# A minibinder against a YkuS family protein

The site considered here, on a YkuS family protein from Bacillota, mixes nonpolar side chains with aspartates and glutamates across helices, strands and loops. This poses a chemical problem. Covering nonpolar surface generally favors association, but any charged or polar group that loses its water along the way needs a new partner.

Target sequence, which may be a single domain of the protein: MKPRVAVEENLTPIEEFLSERGYEVENINFTDAEEISSLVDEFDAFVVSGLDSNMLGIEDTETDAIIIDASGMTPEEVYDELEARLE

Starting binder, 76 residues forming three helices: HSQQEQQQQLDRLLRRRFTALANLLSYNANNKTLAEKRHHFQVLLNKKKEWLKKAPALKDFFDRIGRQTYEIIFNN

Structure prediction before any mutation:
């Protein structure tokens, strides 16, 4: 079964690169609280633009939630990160 | 097999989901109105209440994440 990845709107090169390589990708608007609440049950990973540095990144201990800040990353770098963490 | 193992697996799953939820709800907080910030935080609190029924041992964890999320959303 293919991993499902939620990609923030307007990250088209990343969406295309991941889709071409076997990920099931959906474009998501991460500003709607009710949509966010439903997504955490449905997706294996989340890719965000990183324009806002308020990401929590804090539960570095036992969480395996995969949220990738794509700021400064090429689509290939995002793909490599997903492959390493979803292995 | 073991009821303890099943509960530990559920606890681990809900920790993961609650952490992801908190991160995503606090994302881009600087661009939100006060009403949106309040709504995003309320969604987190509603999930905490719901999931505490399934995983009571996570109370301290949920409270800690809730405090961190509040700080990010409102005190940035």
């Amino acid at each position: 079964m293919k991993p499902r990845v939620a990609v923030e709107e307007n990250l088209t090169p990343i969406e295309e690169f991941l889709s071409e390589r076997g990920y099931e990708v959906e474009n998501i608007n991460f500003t709607d609280a009710e949509e966010i609440s439903s997504l955490v049950d449905e997706f294996d990973a989340f890719v965000v633009s990183g324009l806002d540095s308020n990401m929590l990144g804090i539960e570095d201990t036992e969480t395996d939630a995969i949220i990738i800040d794509a700021s400064g990353m090429t689509p290939e770098e995002v793909y490599d990160e997903l492959e390493a963490r979803l292995e | 097999h073991s009821q303890q193992e099943q509960q530990q697996q559920l606890d681990r799953l809900l920790r993961r989901r609650f952490t992801a939820l908190a991160n995503l709800l606090s994302y881009n907080a600087n661009n939100k109105t006060l009403a949106e910030k309040r709504h995003h935080f309320q969604v987190l609190l509603n999930k905490k209440k719901e999931w505490l029924k399934k995983a009571p041992a996570l109370k301290d964890f949920f409270d800690r994440i809730g405090r961190q999320t509040y700080e990010i959303i409102f005190n940035n």

Every structure is a prediction and every outcome is inferred from those predictions, with nothing measured. Each trial makes one substitution in the parent, meaning the best design so far, and only a variant that outranks the parent is carried forward.

## Trial 1: A22I

Ala22, in binder helix 1, has no consistent contact with the target. Following A22I, the complex is predicted to be less stable. The variant cannot be placed on the target with confidence, so its contacts offer no explanation. One possibility is that the larger, β-branched isoleucine needs more room than this position provides.

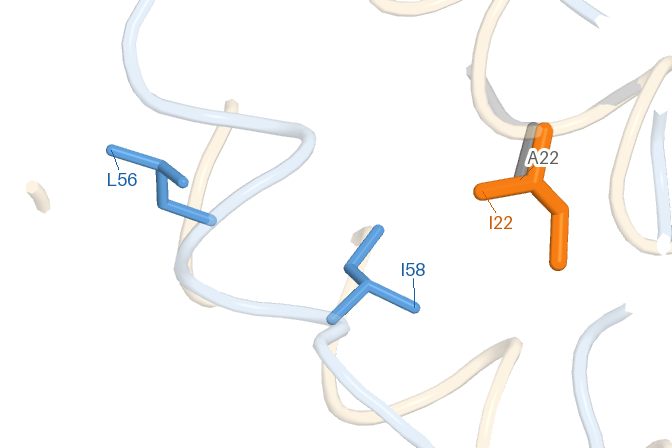
A22I is shown beside target Leu56 and Ile58, with the old side chain gray, the new one orange and target residues blue. Dashes in these pictures mark polar contacts in a single prediction; only those that persist from model to model count as bonds in the text.

## Trial 2: L24Y

Leu24, in binder helix 1, rests against a nonpolar cluster of target Phe30, Ile36, Phe46 and Ile67. Introducing L24Y greatly decreases the binder's predicted affinity, and no reliable bound arrangement emerges. The cluster probably accommodates leucine closely, leaving too little space for an aromatic ring and no good partner for a buried hydroxyl.

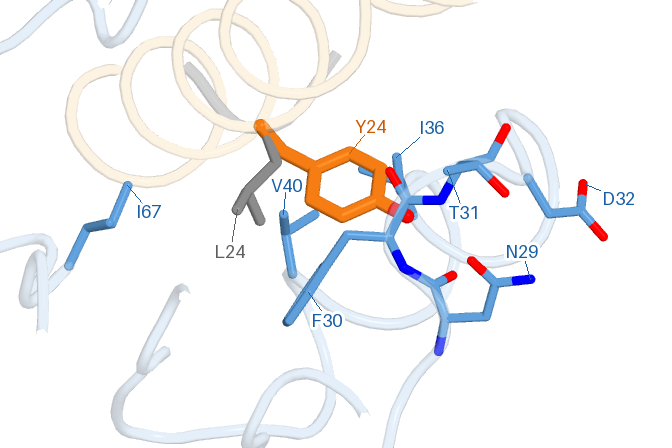
The L24Y variant is laid onto the parent's pose, among target residues including Phe30, Ile36, Val40 and Ile67.

## Trial 3: N28A

Asn28, in binder helix 1, only grazes target Asp52. With N28A, the modelled complex is probably tighter than the parent's, and the variant becomes the new parent.

Ala28 lies at the edge of contact with target Phe30, Thr31 and Ile36. Elsewhere, binder His39 no longer rests on target Glu34, nor binder Ile72 on target Leu56. These contacts do not readily explain the gain. Alanine may help by favoring the helix, or by removing a polar amide from beside nonpolar surface.

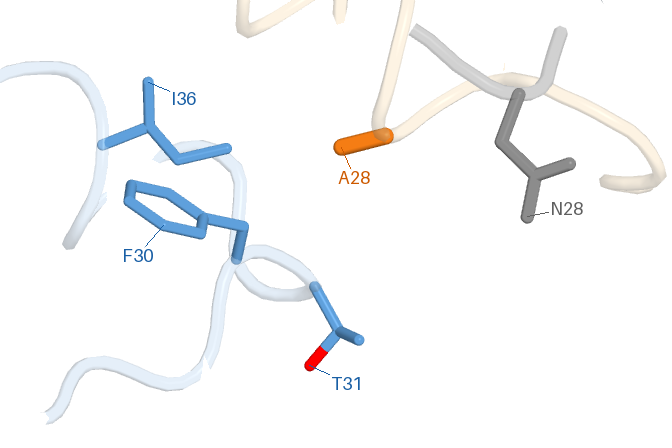
N28A is shown near target Phe30, Thr31 and Ile36, with the earlier binder laid onto the variant's pose.

## Trial 4: S26T

Ser26, in binder helix 1, makes glancing contact with target Met55 and Ile58. The predicted effect of S26T on binding is about neutral, and serine stays. Thr26 merely brushes target Ile58, so its extra methyl group probably buries too little surface to matter.

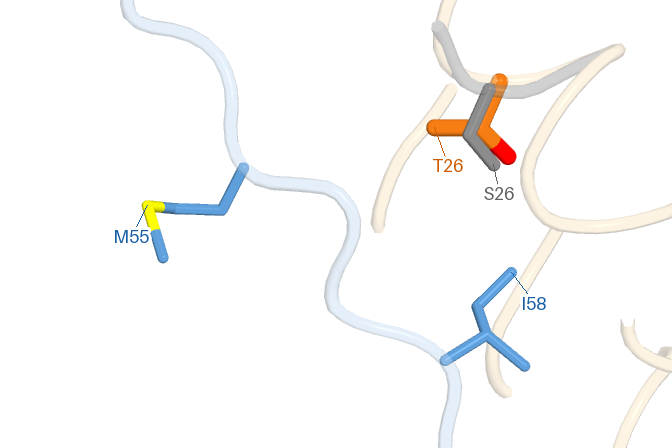
S26T is shown beside target Met55 and Ile58.

## Trial 5: V43H

Val43, in binder helix 2, sits against target Ala33. Following V43H, the complex is computed to be less stable. His43 keeps that contact, reaches target Glu34 and forms a hydrogen bond with target Ser37. Added contacts need not repay their cost: fitting and partly desolvating a larger polar ring may be less favorable than leaving a compact valine against the alanine methyl group.

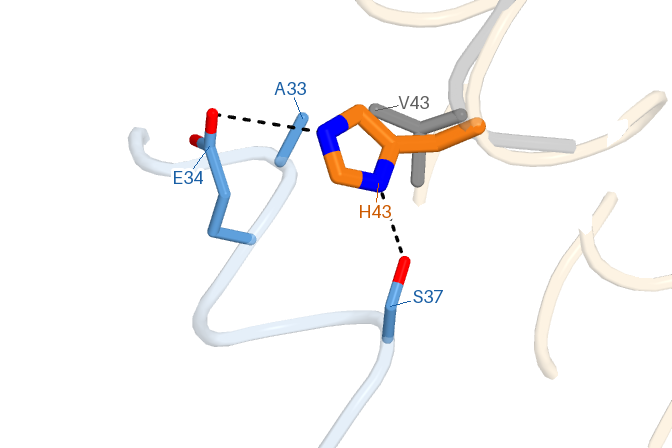
V43H is shown with target Ala33, Glu34 and Ser37.

## Trial 6: Y27L

Tyr27, in binder helix 1, forms hydrogen bonds with target Glu8 and the backbone of Gly50. It also nestles against those residues and target Phe30, Val48, Leu51 and Met55. Introducing Y27L decreases the predicted affinity.

Leu27 retains contact only with target Leu51. Leucine is nonpolar, but it is shorter and has no hydroxyl, so it probably neither fills this recess nor satisfies the polar groups within it.

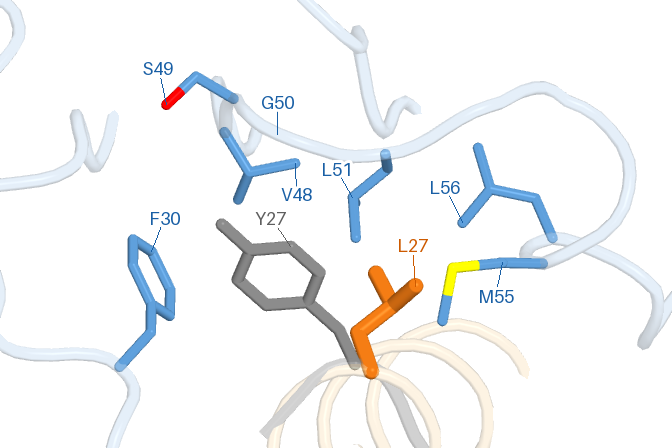
Y27L is shown among target residues including Phe30, Val48, Gly50, Leu51 and Met55.

## Trial 7: Y27Q

Y27Q places a flexible amide where binder Tyr27 meets target Glu8, Gly50 and their nonpolar neighbors. The variant is expected to bind more loosely than the parent.

Gln27 touches target Leu51 and forms a hydrogen bond with the backbone of target Asp52. Binder Arg17 loses its salt bridge to target Asp41, and binder Asn23 its hydrogen bond to the backbone of target Ile58. The ability to form hydrogen bonds seems insufficient without the ring's surface and reach.

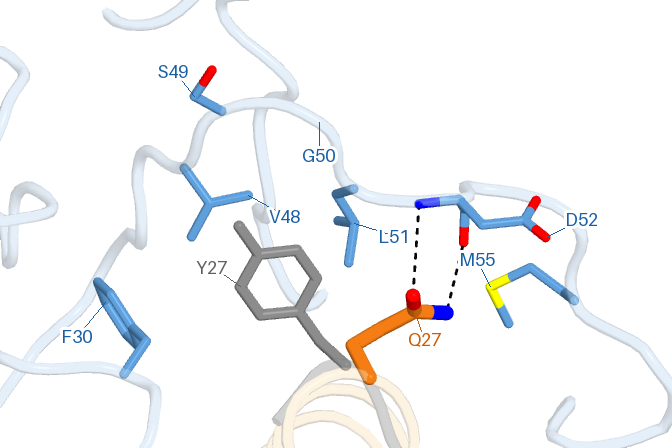
Y27Q is shown among target residues including Phe30, Val48, Leu51, Asp52 and Met55.

## Trial 8: L25E

Leu25, in binder helix 1, covers Ala33 and Ile36 on a target helix. The predicted effect of L25E on binding is strongly negative, and the variant's placement on the target is uncertain. Glutamate would bring a carboxylate onto a nonpolar patch in an already acidic neighborhood, so both desolvation and charge repulsion are plausible costs.

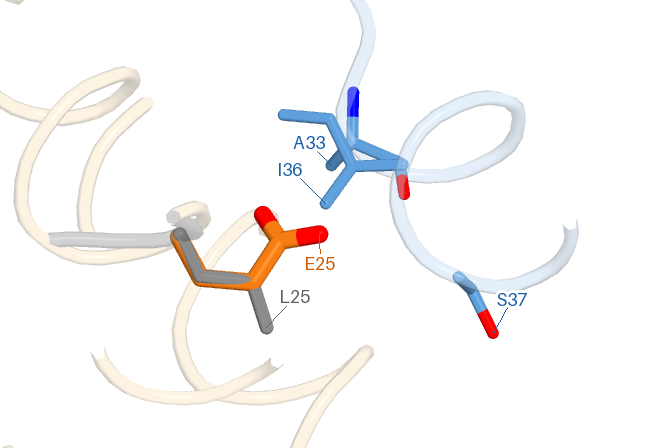
The L25E variant is laid onto the parent's pose beside target Ala33, Ile36 and Ser37.

## Trial 9: R15P

Arg15, in binder helix 1, forms salt bridges with Asp60 and Glu62 in a target loop. Following R15P, the modelled complex is less stable.

Pro15 has no lasting contact with the target, although binder Gln68 now meets target Ile58. Proline removes the positive charge and also lacks the backbone NH that helps hold a helix together. Either could account for the loss, and this trial does not separate them.

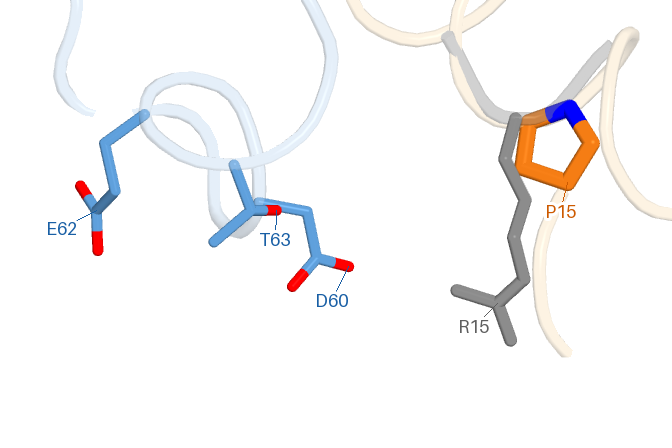
R15P is shown with target Asp60, Glu62 and Thr63.

## Trial 10: I72V

Ile72, in binder helix 3, lies against target Met55, Gly57 and Ile58. Introducing I72V leaves the predicted affinity essentially unchanged, so the parent keeps isoleucine. Val72 contacts target Asn54 and Ile58, and binder Gln68 also settles against that isoleucine. This part of the interface seems able to adjust to a slightly smaller side chain.

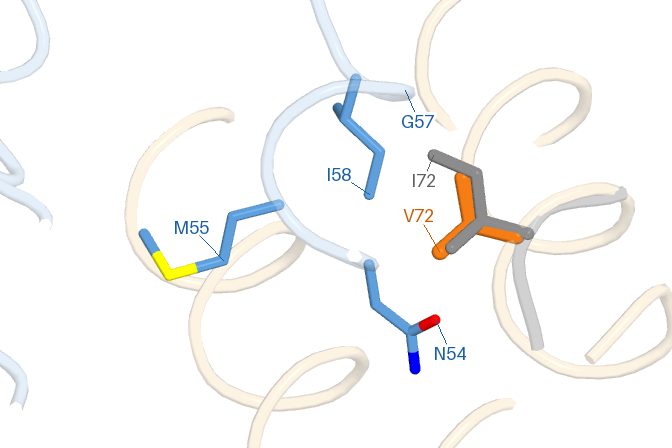
I72V is shown with target Asn54, Met55, Gly57 and Ile58.

## Trial 11: L21S

Leu21, in binder helix 1, fits against Ile36, Ser37 and Val40 along a target helix. With L21S, binding is predicted to be looser than in the parent.

Ser21 reaches only target Val40. Binder Lys47 gains hydrogen bonds to the side chain and backbone of target Ser37, but these apparently do not make up for the nonpolar surface that leucine covers.

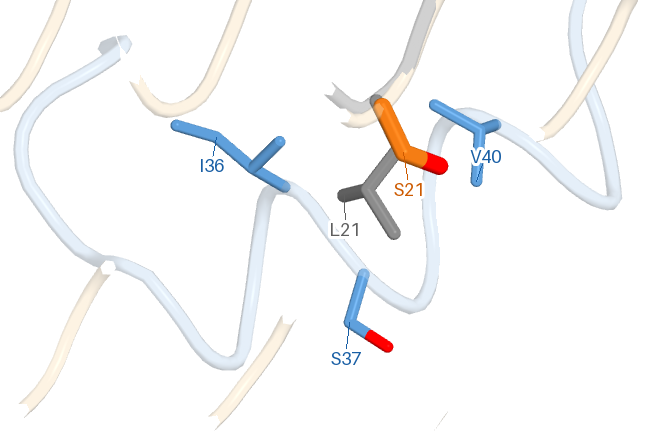
L21S is shown beside target Ile36, Ser37 and Val40.

## Trial 12: L21I

L21I exchanges binder Leu21, with its contacts to target Ile36, Ser37 and Val40, for an isomer. The computed effect on binding is strongly negative.

Ile21 keeps target Ser37 and Val40 but loses Ile36, while binder Gln68 gains contact with target Ile58. Serine and isoleucine both give up target Ile36, which suggests that leucine's shape matters here. The contacts do not explain why the penalty is so large, although branching next to the backbone may fit poorly between the helices.

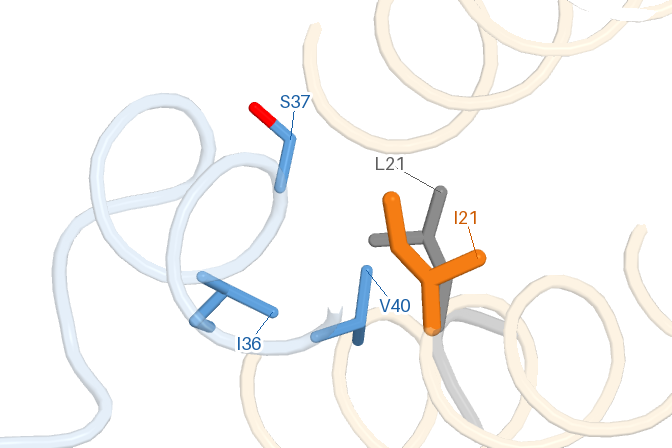
L21I is shown beside target Ile36, Ser37 and Val40.

## Trial 13: Y27T

Y27T puts a short, hydroxyl-bearing side chain in place of binder Tyr27, which bonds to target Glu8 and Gly50 amid Phe30, Val48, Leu51 and Met55. Following this substitution, the complex is predicted to be less stable.

Thr27 touches target Leu51 and Met55 without the hydrogen bonds, and binder Arg17 loses its salt bridge to target Asp41. Threonine probably holds its hydroxyl too close to the backbone to stand in for tyrosine's.

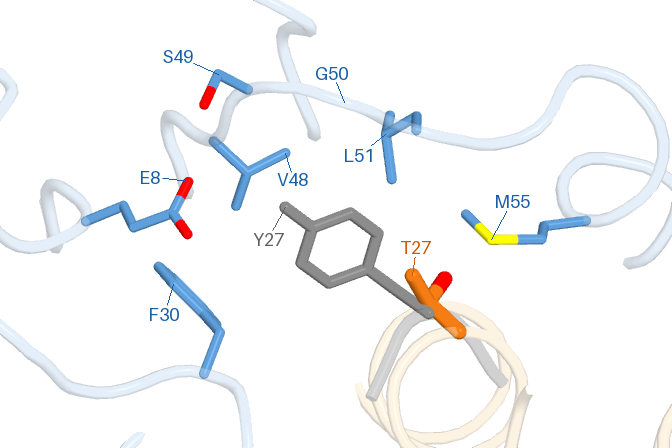
Y27T is shown among target residues including Glu8, Phe30, Val48, Leu51 and Met55.

## Trial 14: W51Y

Trp51, in binder helix 2, makes only marginal contact with target Val40 and Asp41. Introducing W51Y increases the predicted affinity, and the parent now carries N28A+W51Y.

Tyr51 forms a hydrogen bond with target Asp41, and binder Lys47 gains one to the backbone of target Ser37. The phenolic hydroxyl probably reaches the carboxylate more readily than the indole NH does. Binder Glu50 also comes close to target Asp41, a pairing of like charges whose cost appears to be outweighed.

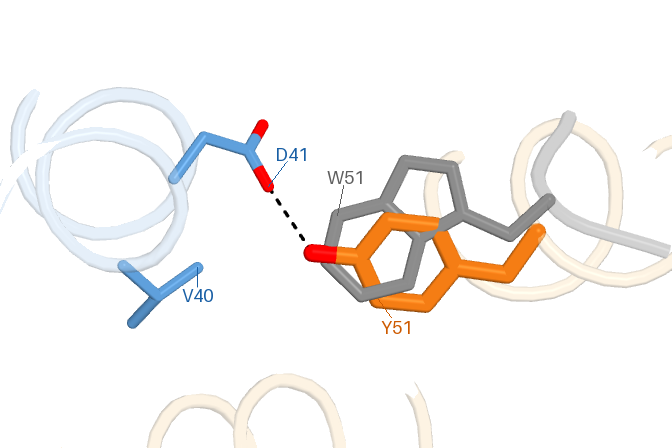
W51Y is shown beside target Val40 and Asp41.

## Trial 15: V43K

Binder Val43 still rests on target Ala33, next to the acidic Glu34. With V43K, binding is expected to be far looser than in the parent.

Lys43 forms a salt bridge with target Glu34 and touches Ser37, but leaves Ala33, while binder Lys47 loses its packing against target Ser37. As with histidine, a new polar interaction seems a poor exchange for valine's compact nonpolar fit. Crowding beside the positively charged binder Lys47 may add to the cost.

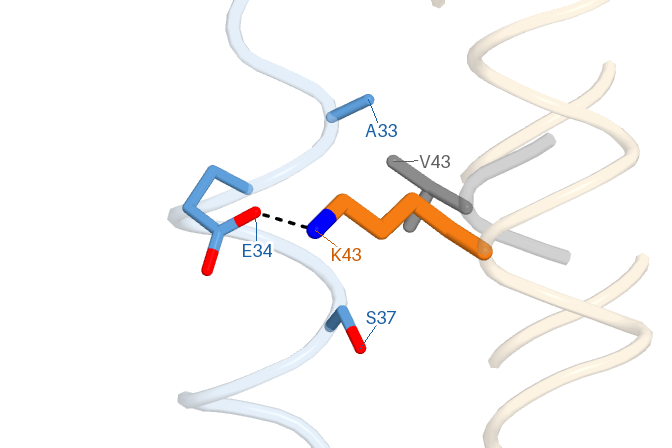
V43K is shown with target Ala33, Glu34 and Ser37.

## Trial 16: Y27L

Y27L is now made in the parent containing Tyr51, where binder Tyr27 forms hydrogen bonds with target Glu8 and Ser49 and lies against Glu8, Val48, Gly50 and Leu51. The predicted effect on binding is negative. Leu27 again touches only target Leu51, suggesting that the ring and hydroxyl matter in both backgrounds.

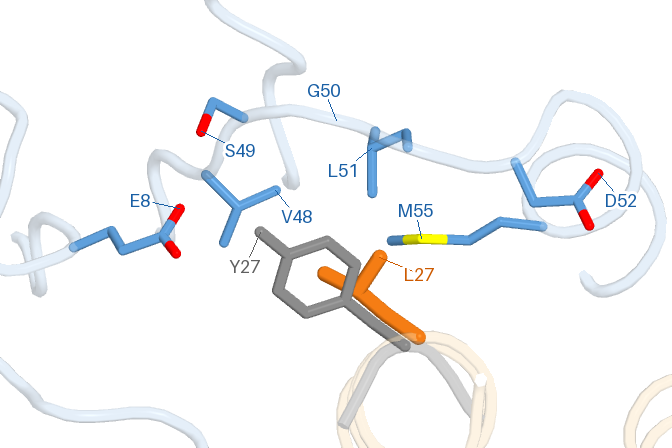
Y27L is shown among target residues including Glu8, Val48, Ser49, Gly50 and Leu51.

## Trial 17: N23I

Asn23, in binder helix 1, lies against target Leu56 and Ile67. Following N23I, the complex is predicted to be more stable, and the substitution joins N28A+W51Y in the parent.

Ile23 contacts target Ile58 and Ile67, while binder Tyr27 gains packing against target Ser49 and a hydrogen bond to its backbone. A hydrocarbon side chain probably suits these nonpolar neighbors better than an amide that must shed water to lie among them.

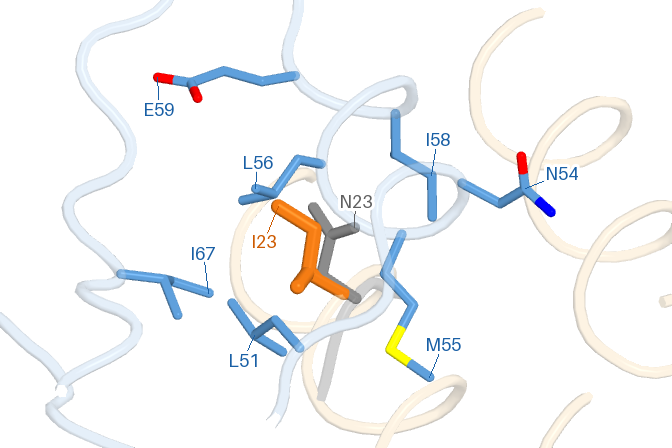
N23I is shown among target residues including Met55, Leu56, Ile58 and Ile67.

## Trial 18: H40F

His40, in binder helix 2, leans on target Ala33. Introducing H40F leaves the computed affinity about the same, and histidine is retained.

Phe40 makes the same contact, so either ring seems adequate. Elsewhere, binder Arg15 loses its salt bridge to target Glu62, binder Lys32 its hydrogen bond to the backbone of target Thr31, and binder Phe61 its contact with target Asp60. The contacts do not show why these losses carry no clear penalty.

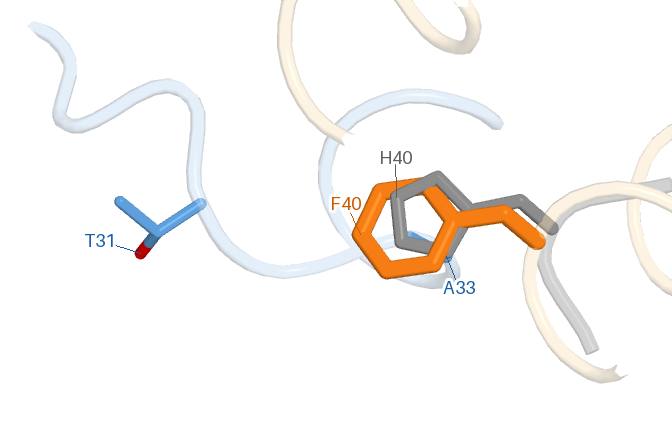
H40F is shown beside target Thr31 and Ala33.

## The best design and what the target favors

The best design of the series carries N23I+N28A+W51Y. It is predicted to bind far better than the starting design, and its interface is modelled with confidence.

Final sequence: HSQQEQQQQLDRLLRRRFTALAILLSYAANNKTLAEKRHHFQVLLNKKKEYLKKAPALKDFFDRIGRQTYEIIFNN

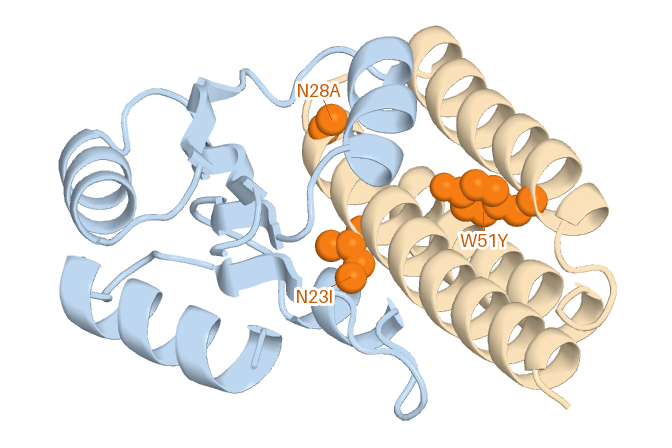
The whole final complex is shown with the target pale blue, the binder pale orange and the side chains that differ from the start as orange spheres.

The predictions favor a well-fitted nonpolar face on binder helix 1. Binder Leu21, Leu24 and Leu25 converge on target Ile36 and its neighbors, while binder Ile23 meets target Ile58 and Ile67. Alanine is preferred to asparagine at binder position 28. At position 27, tyrosine outranks leucine, glutamine and threonine, probably because it combines a broad ring with hydrogen bonding to target Glu8 and the backbone around Ser49.

Around this core, the modelled interface answers the target's acids with positive charges and hydrogen-bond donors. Binder Arg15 pairs with target Glu62, and binder Arg17, Lys47 and Tyr51 gather at target Asp41, although only positions 15 and 51 are tested directly. Binder position 43 favors compact valine against target Ala33, even over larger residues that add a hydrogen bond or salt bridge. Binder positions 26, 40 and 72 tolerate the similarly shaped replacements tried.

The predictions advise against extra bulk at binder positions 22 and 24, a shortened or β-branched side chain at 21, negative charge at 25 and proline at 15. Overall, they favor polar interactions that leave the nonpolar fit intact.